# A nanobody against a cobalamin biosynthesis protein

A glycine, with no side chain to cover its backbone, lay at the centre of this site, in a loop between a lysine and a glutamate. The target was a cobalamin biosynthesis protein from Bacillales, and the binder was a nanobody.

Target sequence: MTTWNLSETKHHVLICNGSSCMRKGGEEATQAFRDEITKLDLDSTIHTTRTRCNGRCKDACVAIVYPEGTWYKGLTPELSREIVQQHLVKGEIVEEAVIYQYENNSFTPPVNSKSIKGIEKPVKENV

Starting nanobody: DVQLVESGGGLVHPGGSLRLSCAASGRTSSLNAMGWFRQAPGKDREFVAAIILLFGVTYYADSVQGRFTISRDNDKNSVYLQMNSLKPEDTAVYYCAARRFPRRIRYEESYDYWGRGTQVTVSS

Nothing here was measured: the structures were modelled, and each effect on binding was a computed judgement of the modelled interface. Numbering runs sequentially along each chain, without an antibody scheme.

That glycine was the target's G91. The nanobody's CDR2 lay against neighbouring K90, while CDR3 reached from the target's P67 to E95. Each round changed two nanobody residues in the parent sequence, the best design up to that point.

## 1. L54Q and F101R

L54, in CDR2, rested on the target's K10, and F101, in CDR3, on its P67 and E68. With both changed, predicted affinity was far lower, and no reliable pose emerged. Making two hydrophobic contacts polar may have cost more than an arginine near E68 could repay.

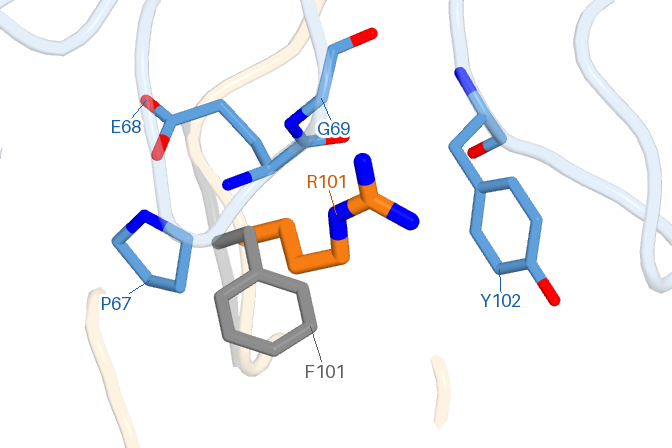
F101R, overlaid on the parent's pose near target P67 and E68, with the old side chain gray, the new one orange and target residues blue. Only one of the repeated predictions is pictured each time, with dashes for its possible hydrogen bonds; some don't hold up in repeat predictions, and the text doesn't count them.

## 2. I52T and L54E

These CDR2 changes replaced I52, which lay against the target's K90 and G91, and L54, beside its K10. Predicted affinity was higher, and this became the parent sequence.

T52 only grazed the loop, but E54 hydrogen-bonded to the target's H11. A carboxylate plausibly suited that lysine and histidine corner, though either change could have helped. The nanobody's Y59 and P102 stopped packing on K90 and H11, respectively.

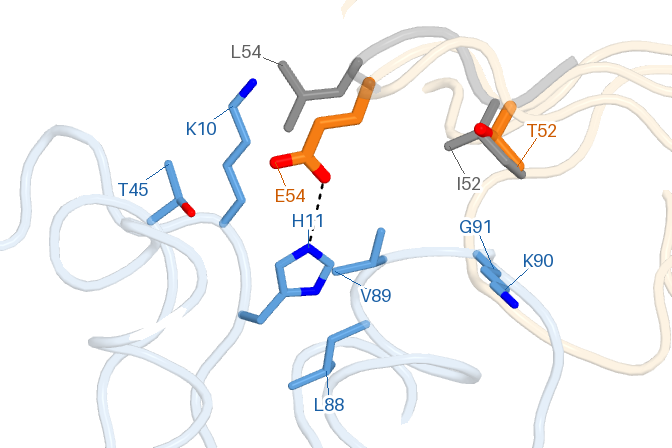
I52T and L54E among target K10, H11, V89, K90 and G91.

## 3. R103Y and R104K

In CDR3, R103 hydrogen-bonded to the backbone of the target's Y102, while R104 lay on I93 and formed a salt bridge with E95. Predicted affinity fell sharply, leaving no dependable pose. Removing a positive charge near the target's E103 was one possible cause.

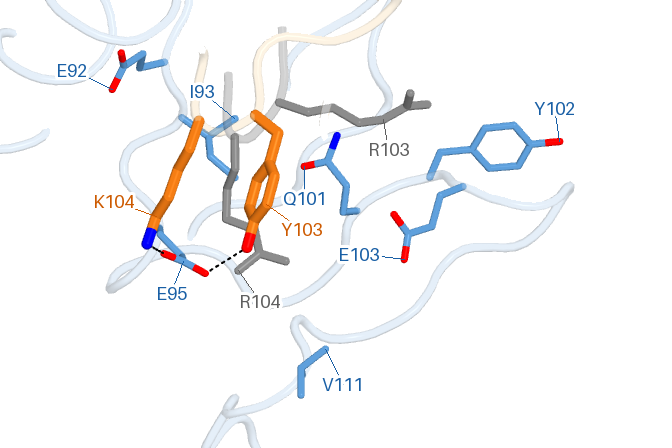
R103Y and R104K near target I93, E95, Y102 and E103.

## 4. F55P and F101M

F55, in CDR2, covered the target's hydrophobic L42 and V89, and F101 covered P67 and E68. The variant had much lower predicted affinity and could not be placed with confidence. Two broad aromatic faces were gone, and proline may also have distorted CDR2.

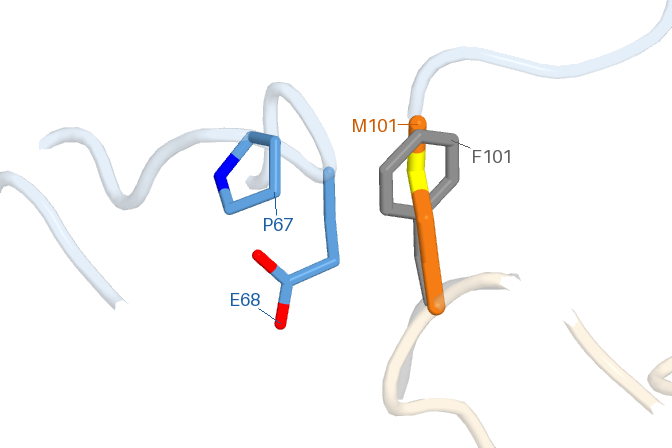
F101M beside target P67 and E68.

## 5. F101V and R104K

The changes again fell on F101, over the target's P67 and E68, and R104, at its I93 and E95. Predicted affinity was lower. V101, probably too short, made no lasting contact, and K104 touched E95 without the salt bridge. A pose survived, suggesting that R104K alone did not explain round 3.

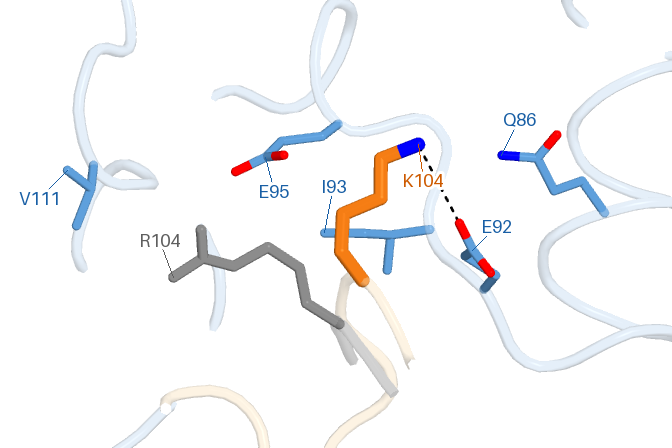
R104K near target E92, I93 and E95.

## 6. F55P and Y59W

Both were CDR2 residues: F55 sat on the target's L42 and V89, and Y59 hydrogen-bonded to its K90 backbone. Predicted affinity dropped steeply, with no trustworthy pose. Tryptophan lacks tyrosine's hydroxyl, but the proline shared with round 4 was equally suspect.

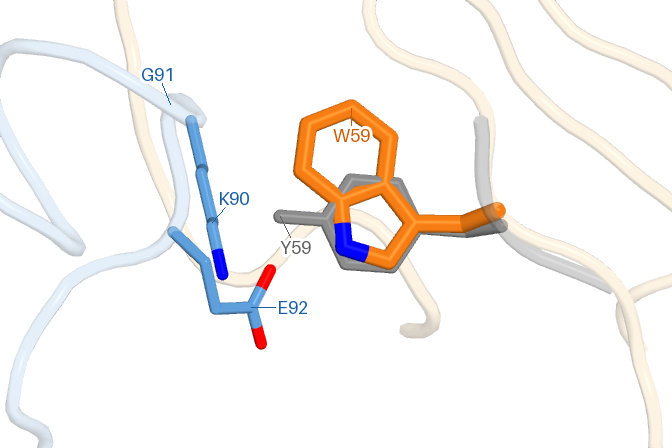
Y59W near target K90, G91 and E92.

## 7. E54L and I105Y

E54 was bonded to the target's H11, while I105, in CDR3, held E92 through packing and a backbone hydrogen bond. This pair gave lower predicted affinity. Y105 kept both interactions, whereas L54 returned to K10 without the H11 bond, making position 54 the more visible suspect.

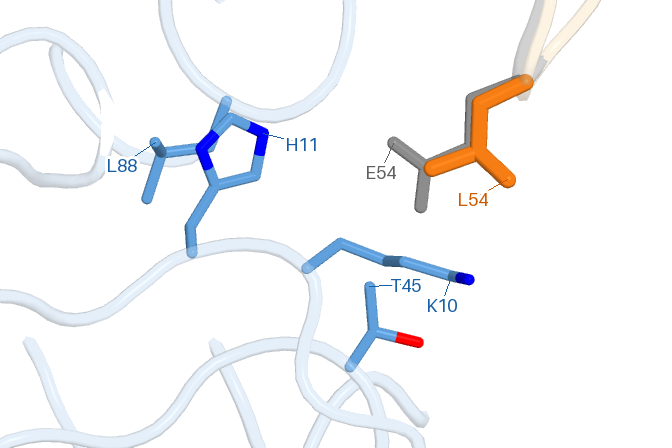
E54L near target K10 and H11.

## 8. V57R and F101Y

V57, in CDR2, leaned on the target's K90, and F101 on P67 and E68. Predicted affinity came out far lower, and the pose was unresolved. Arginine beside lysine may have been repulsive, or the added hydroxyl may have fitted poorly.

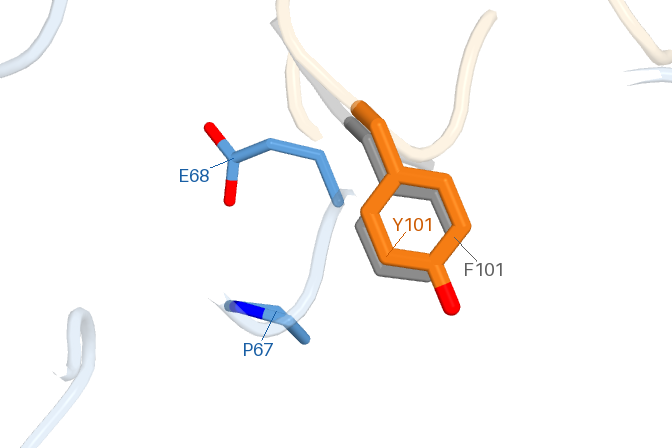
F101Y beside target P67 and E68.

## 9. R99M and R104I

Two CDR3 arginines were replaced: R99, hydrogen-bonded to the target's G91 backbone, and R104, which touched I93 and paired with E95. The result was higher predicted affinity and a new parent sequence.

M99 had no stable contact, but N32, in CDR1, now bonded to the G91 backbone. I104 spread across the target's E92, I93 and E95, and the nanobody's R103 regained a backbone-to-backbone bond with I93. Better packing and backbone pairing may have outweighed the lost salt bridge.

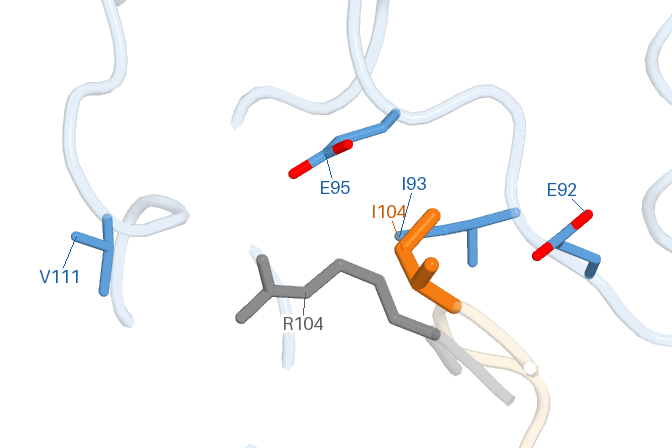
R104I against target E92, I93 and E95.

## 10. F101L and P102L

F101 lay on the target's P67 and E68, and its CDR3 neighbour P102 on H87 and G91. Here predicted affinity was much lower.

L101 kept its partners. L102 still touched G91 and gained packing and a backbone hydrogen bond with E68, but left H87, and the nanobody's N32 lost its G91 bond. Proline's rigid ring may have been holding CDR3 in shape.

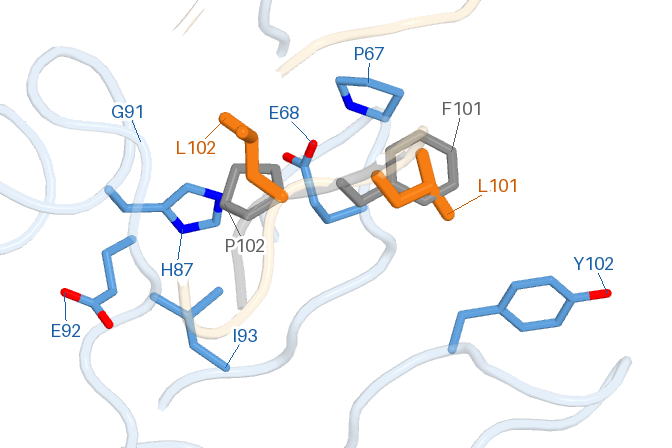
F101L and P102L near target P67, E68, H87 and G91.

## 11. E54Q and I104L

E54 packed and hydrogen-bonded against the target's H11, and I104 spanned E92, I93 and E95. Predicted affinity was essentially unchanged, and the parent sequence stayed.

L104 kept the same partners, while Q54 merely brushed the target's K10, H11 and T45. The H11 bond therefore seemed dispensable, and round 1's loss more likely came from F101R.

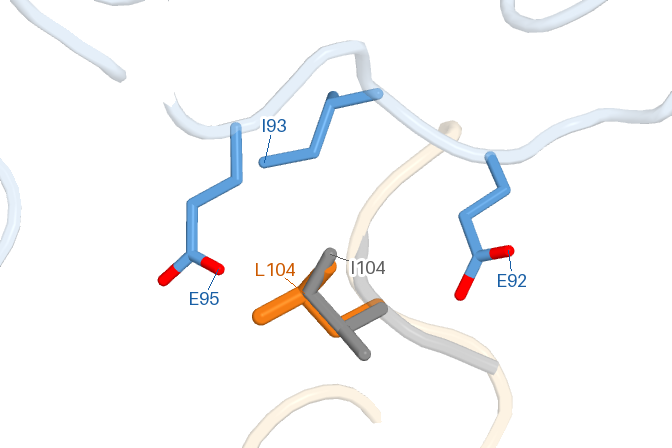
I104L against target E92, I93 and E95.

## 12. R103K and Y107R

The nanobody's R103 bonded to the backbones of the target's I93 and Y102 and formed a salt bridge with its E103. Y107, also in CDR3, scarcely reached E95. Predicted affinity rose, and both changes were carried forward.

K103 lost the Y102 bond but kept the others and packed against E103. R107 formed a salt bridge with E95. Each glutamate now had a positive partner, a likely source of the gain.

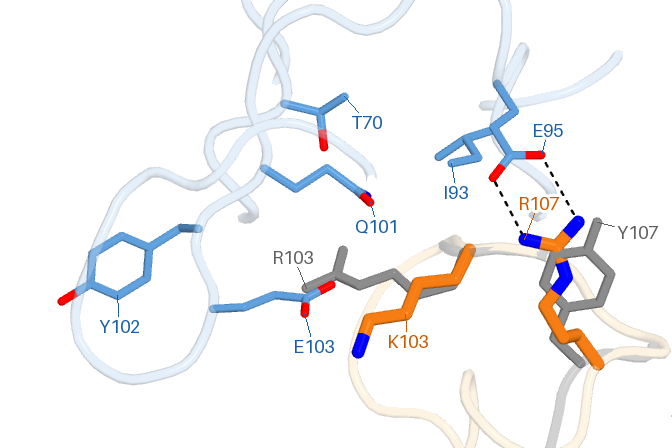
R103K and Y107R near target I93, E95, Y102 and E103.

## 13. E54S and I105V

E54 touched the target's K10 and bonded to H11, while I105 held E92. Shortening both left predicted affinity lower. V105 preserved its E92 contacts, but S54 hardly reached K10. Since glutamine had been tolerated and leucine apparently had not, position 54 may have needed both length and polarity.

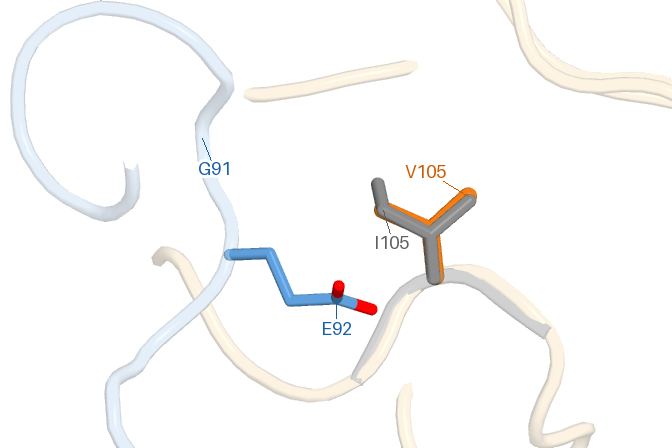
I105V beside target G91 and E92.

## 14. T52I and F101D

T52 skimmed the target's V89, K90 and G91, and F101 now rested on E68. Predicted affinity was far lower, with no credible pose. Isoleucine had been accommodated in the starting design, so aspartate next to the negative E68 was the likelier cause.

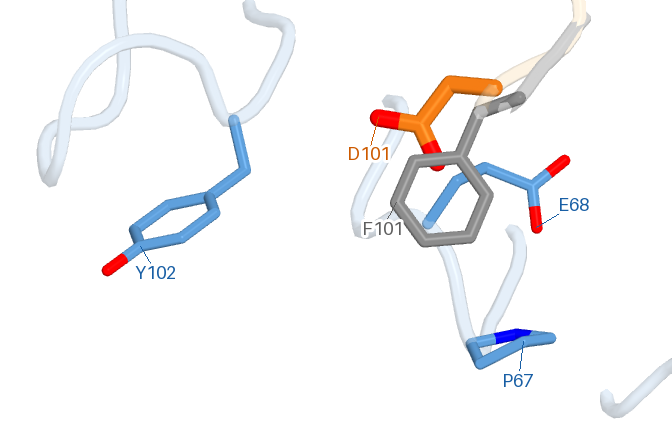
F101D, overlaid on the parent's pose near target P67 and E68.

## 15. F55M and V57K

F55 covered the target's L42 and V89, and V57 touched its K90. A large fall in predicted affinity followed, and the nanobody shifted.

M55 moved onto K90, and K57 formed a salt bridge with E92. CDR3 gained contacts, but the nanobody's E54 left H11 and Y59 lost its K90 bond. The new charge pair apparently could not make up for displacing CDR2.

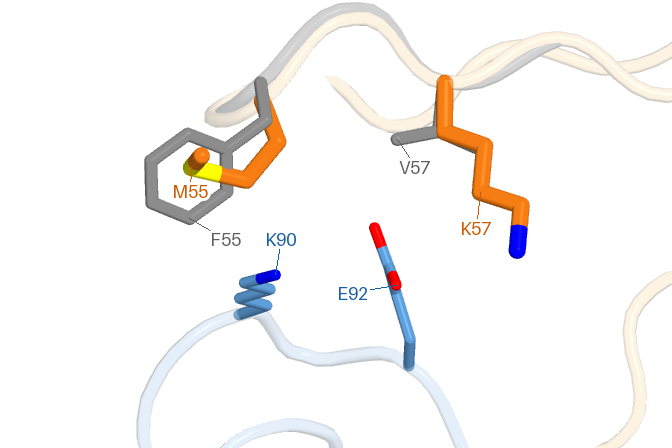
F55M and V57K near target K90 and E92, with the old binder overlaid on the new pose.

## 16. N32Y and Y59F

N32 and Y59 hydrogen-bonded to the target's backbone at G91 and K90, respectively. Predicted affinity ended much lower, and no convincing pose was found. Phenylalanine has no hydroxyl and tyrosine is far bulkier than asparagine, so both bonds were probably disrupted.

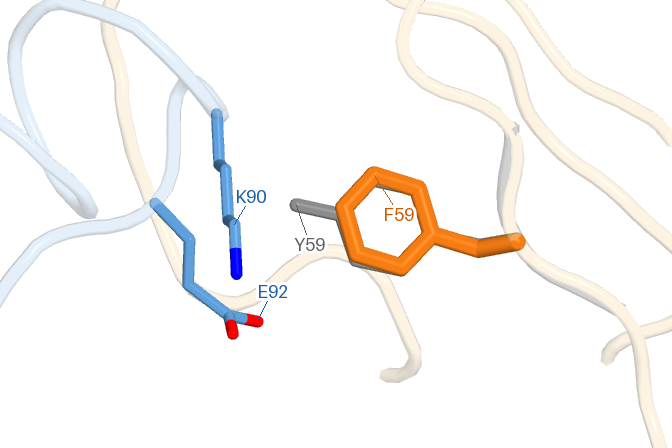
Y59F, overlaid on the parent's pose near target K90 and E92.

## What the predictions favored

The best design came from round 12 and carried I52T, L54E, R99M, R103K, R104I and Y107R. Its interface was modelled confidently, and its predicted affinity was far higher than at the start.

Final nanobody: DVQLVESGGGLVHPGGSLRLSCAASGRTSSLNAMGWFRQAPGKDREFVAAITLEFGVTYYADSVQGRFTISRDNDKNSVYLQMNSLKPEDTAVYYCAAMRFPKIIRREESYDYWGRGTQVTVSS

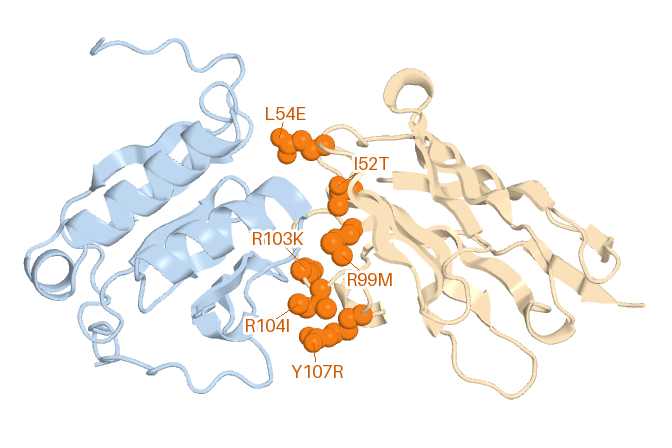
The final complex, with the target pale blue, the binder pale orange and the changed side chains as orange spheres.

Because changes came in pairs, individual preferences remained inferences. The predictions favored hydrogen bonds to the target's backbone, from N32 to G91, Y59 to K90 and K103 to I93. They favored F55 on the target's L42 and V89, V57 on K90, F101 on E68, P102 on H87 and G91, and I105 on E92.

Position 54 suited glutamate or glutamine near the target's K10 and H11, and position 104 suited isoleucine or leucine over I93. Positive side chains at 103 and 107 matched the target's E103 and E95.

The changes to avoid were replacing either phenylalanine or P102, putting a positive charge at 57, and disturbing the nanobody's N32 and Y59. Every variant that did so had lower predicted affinity.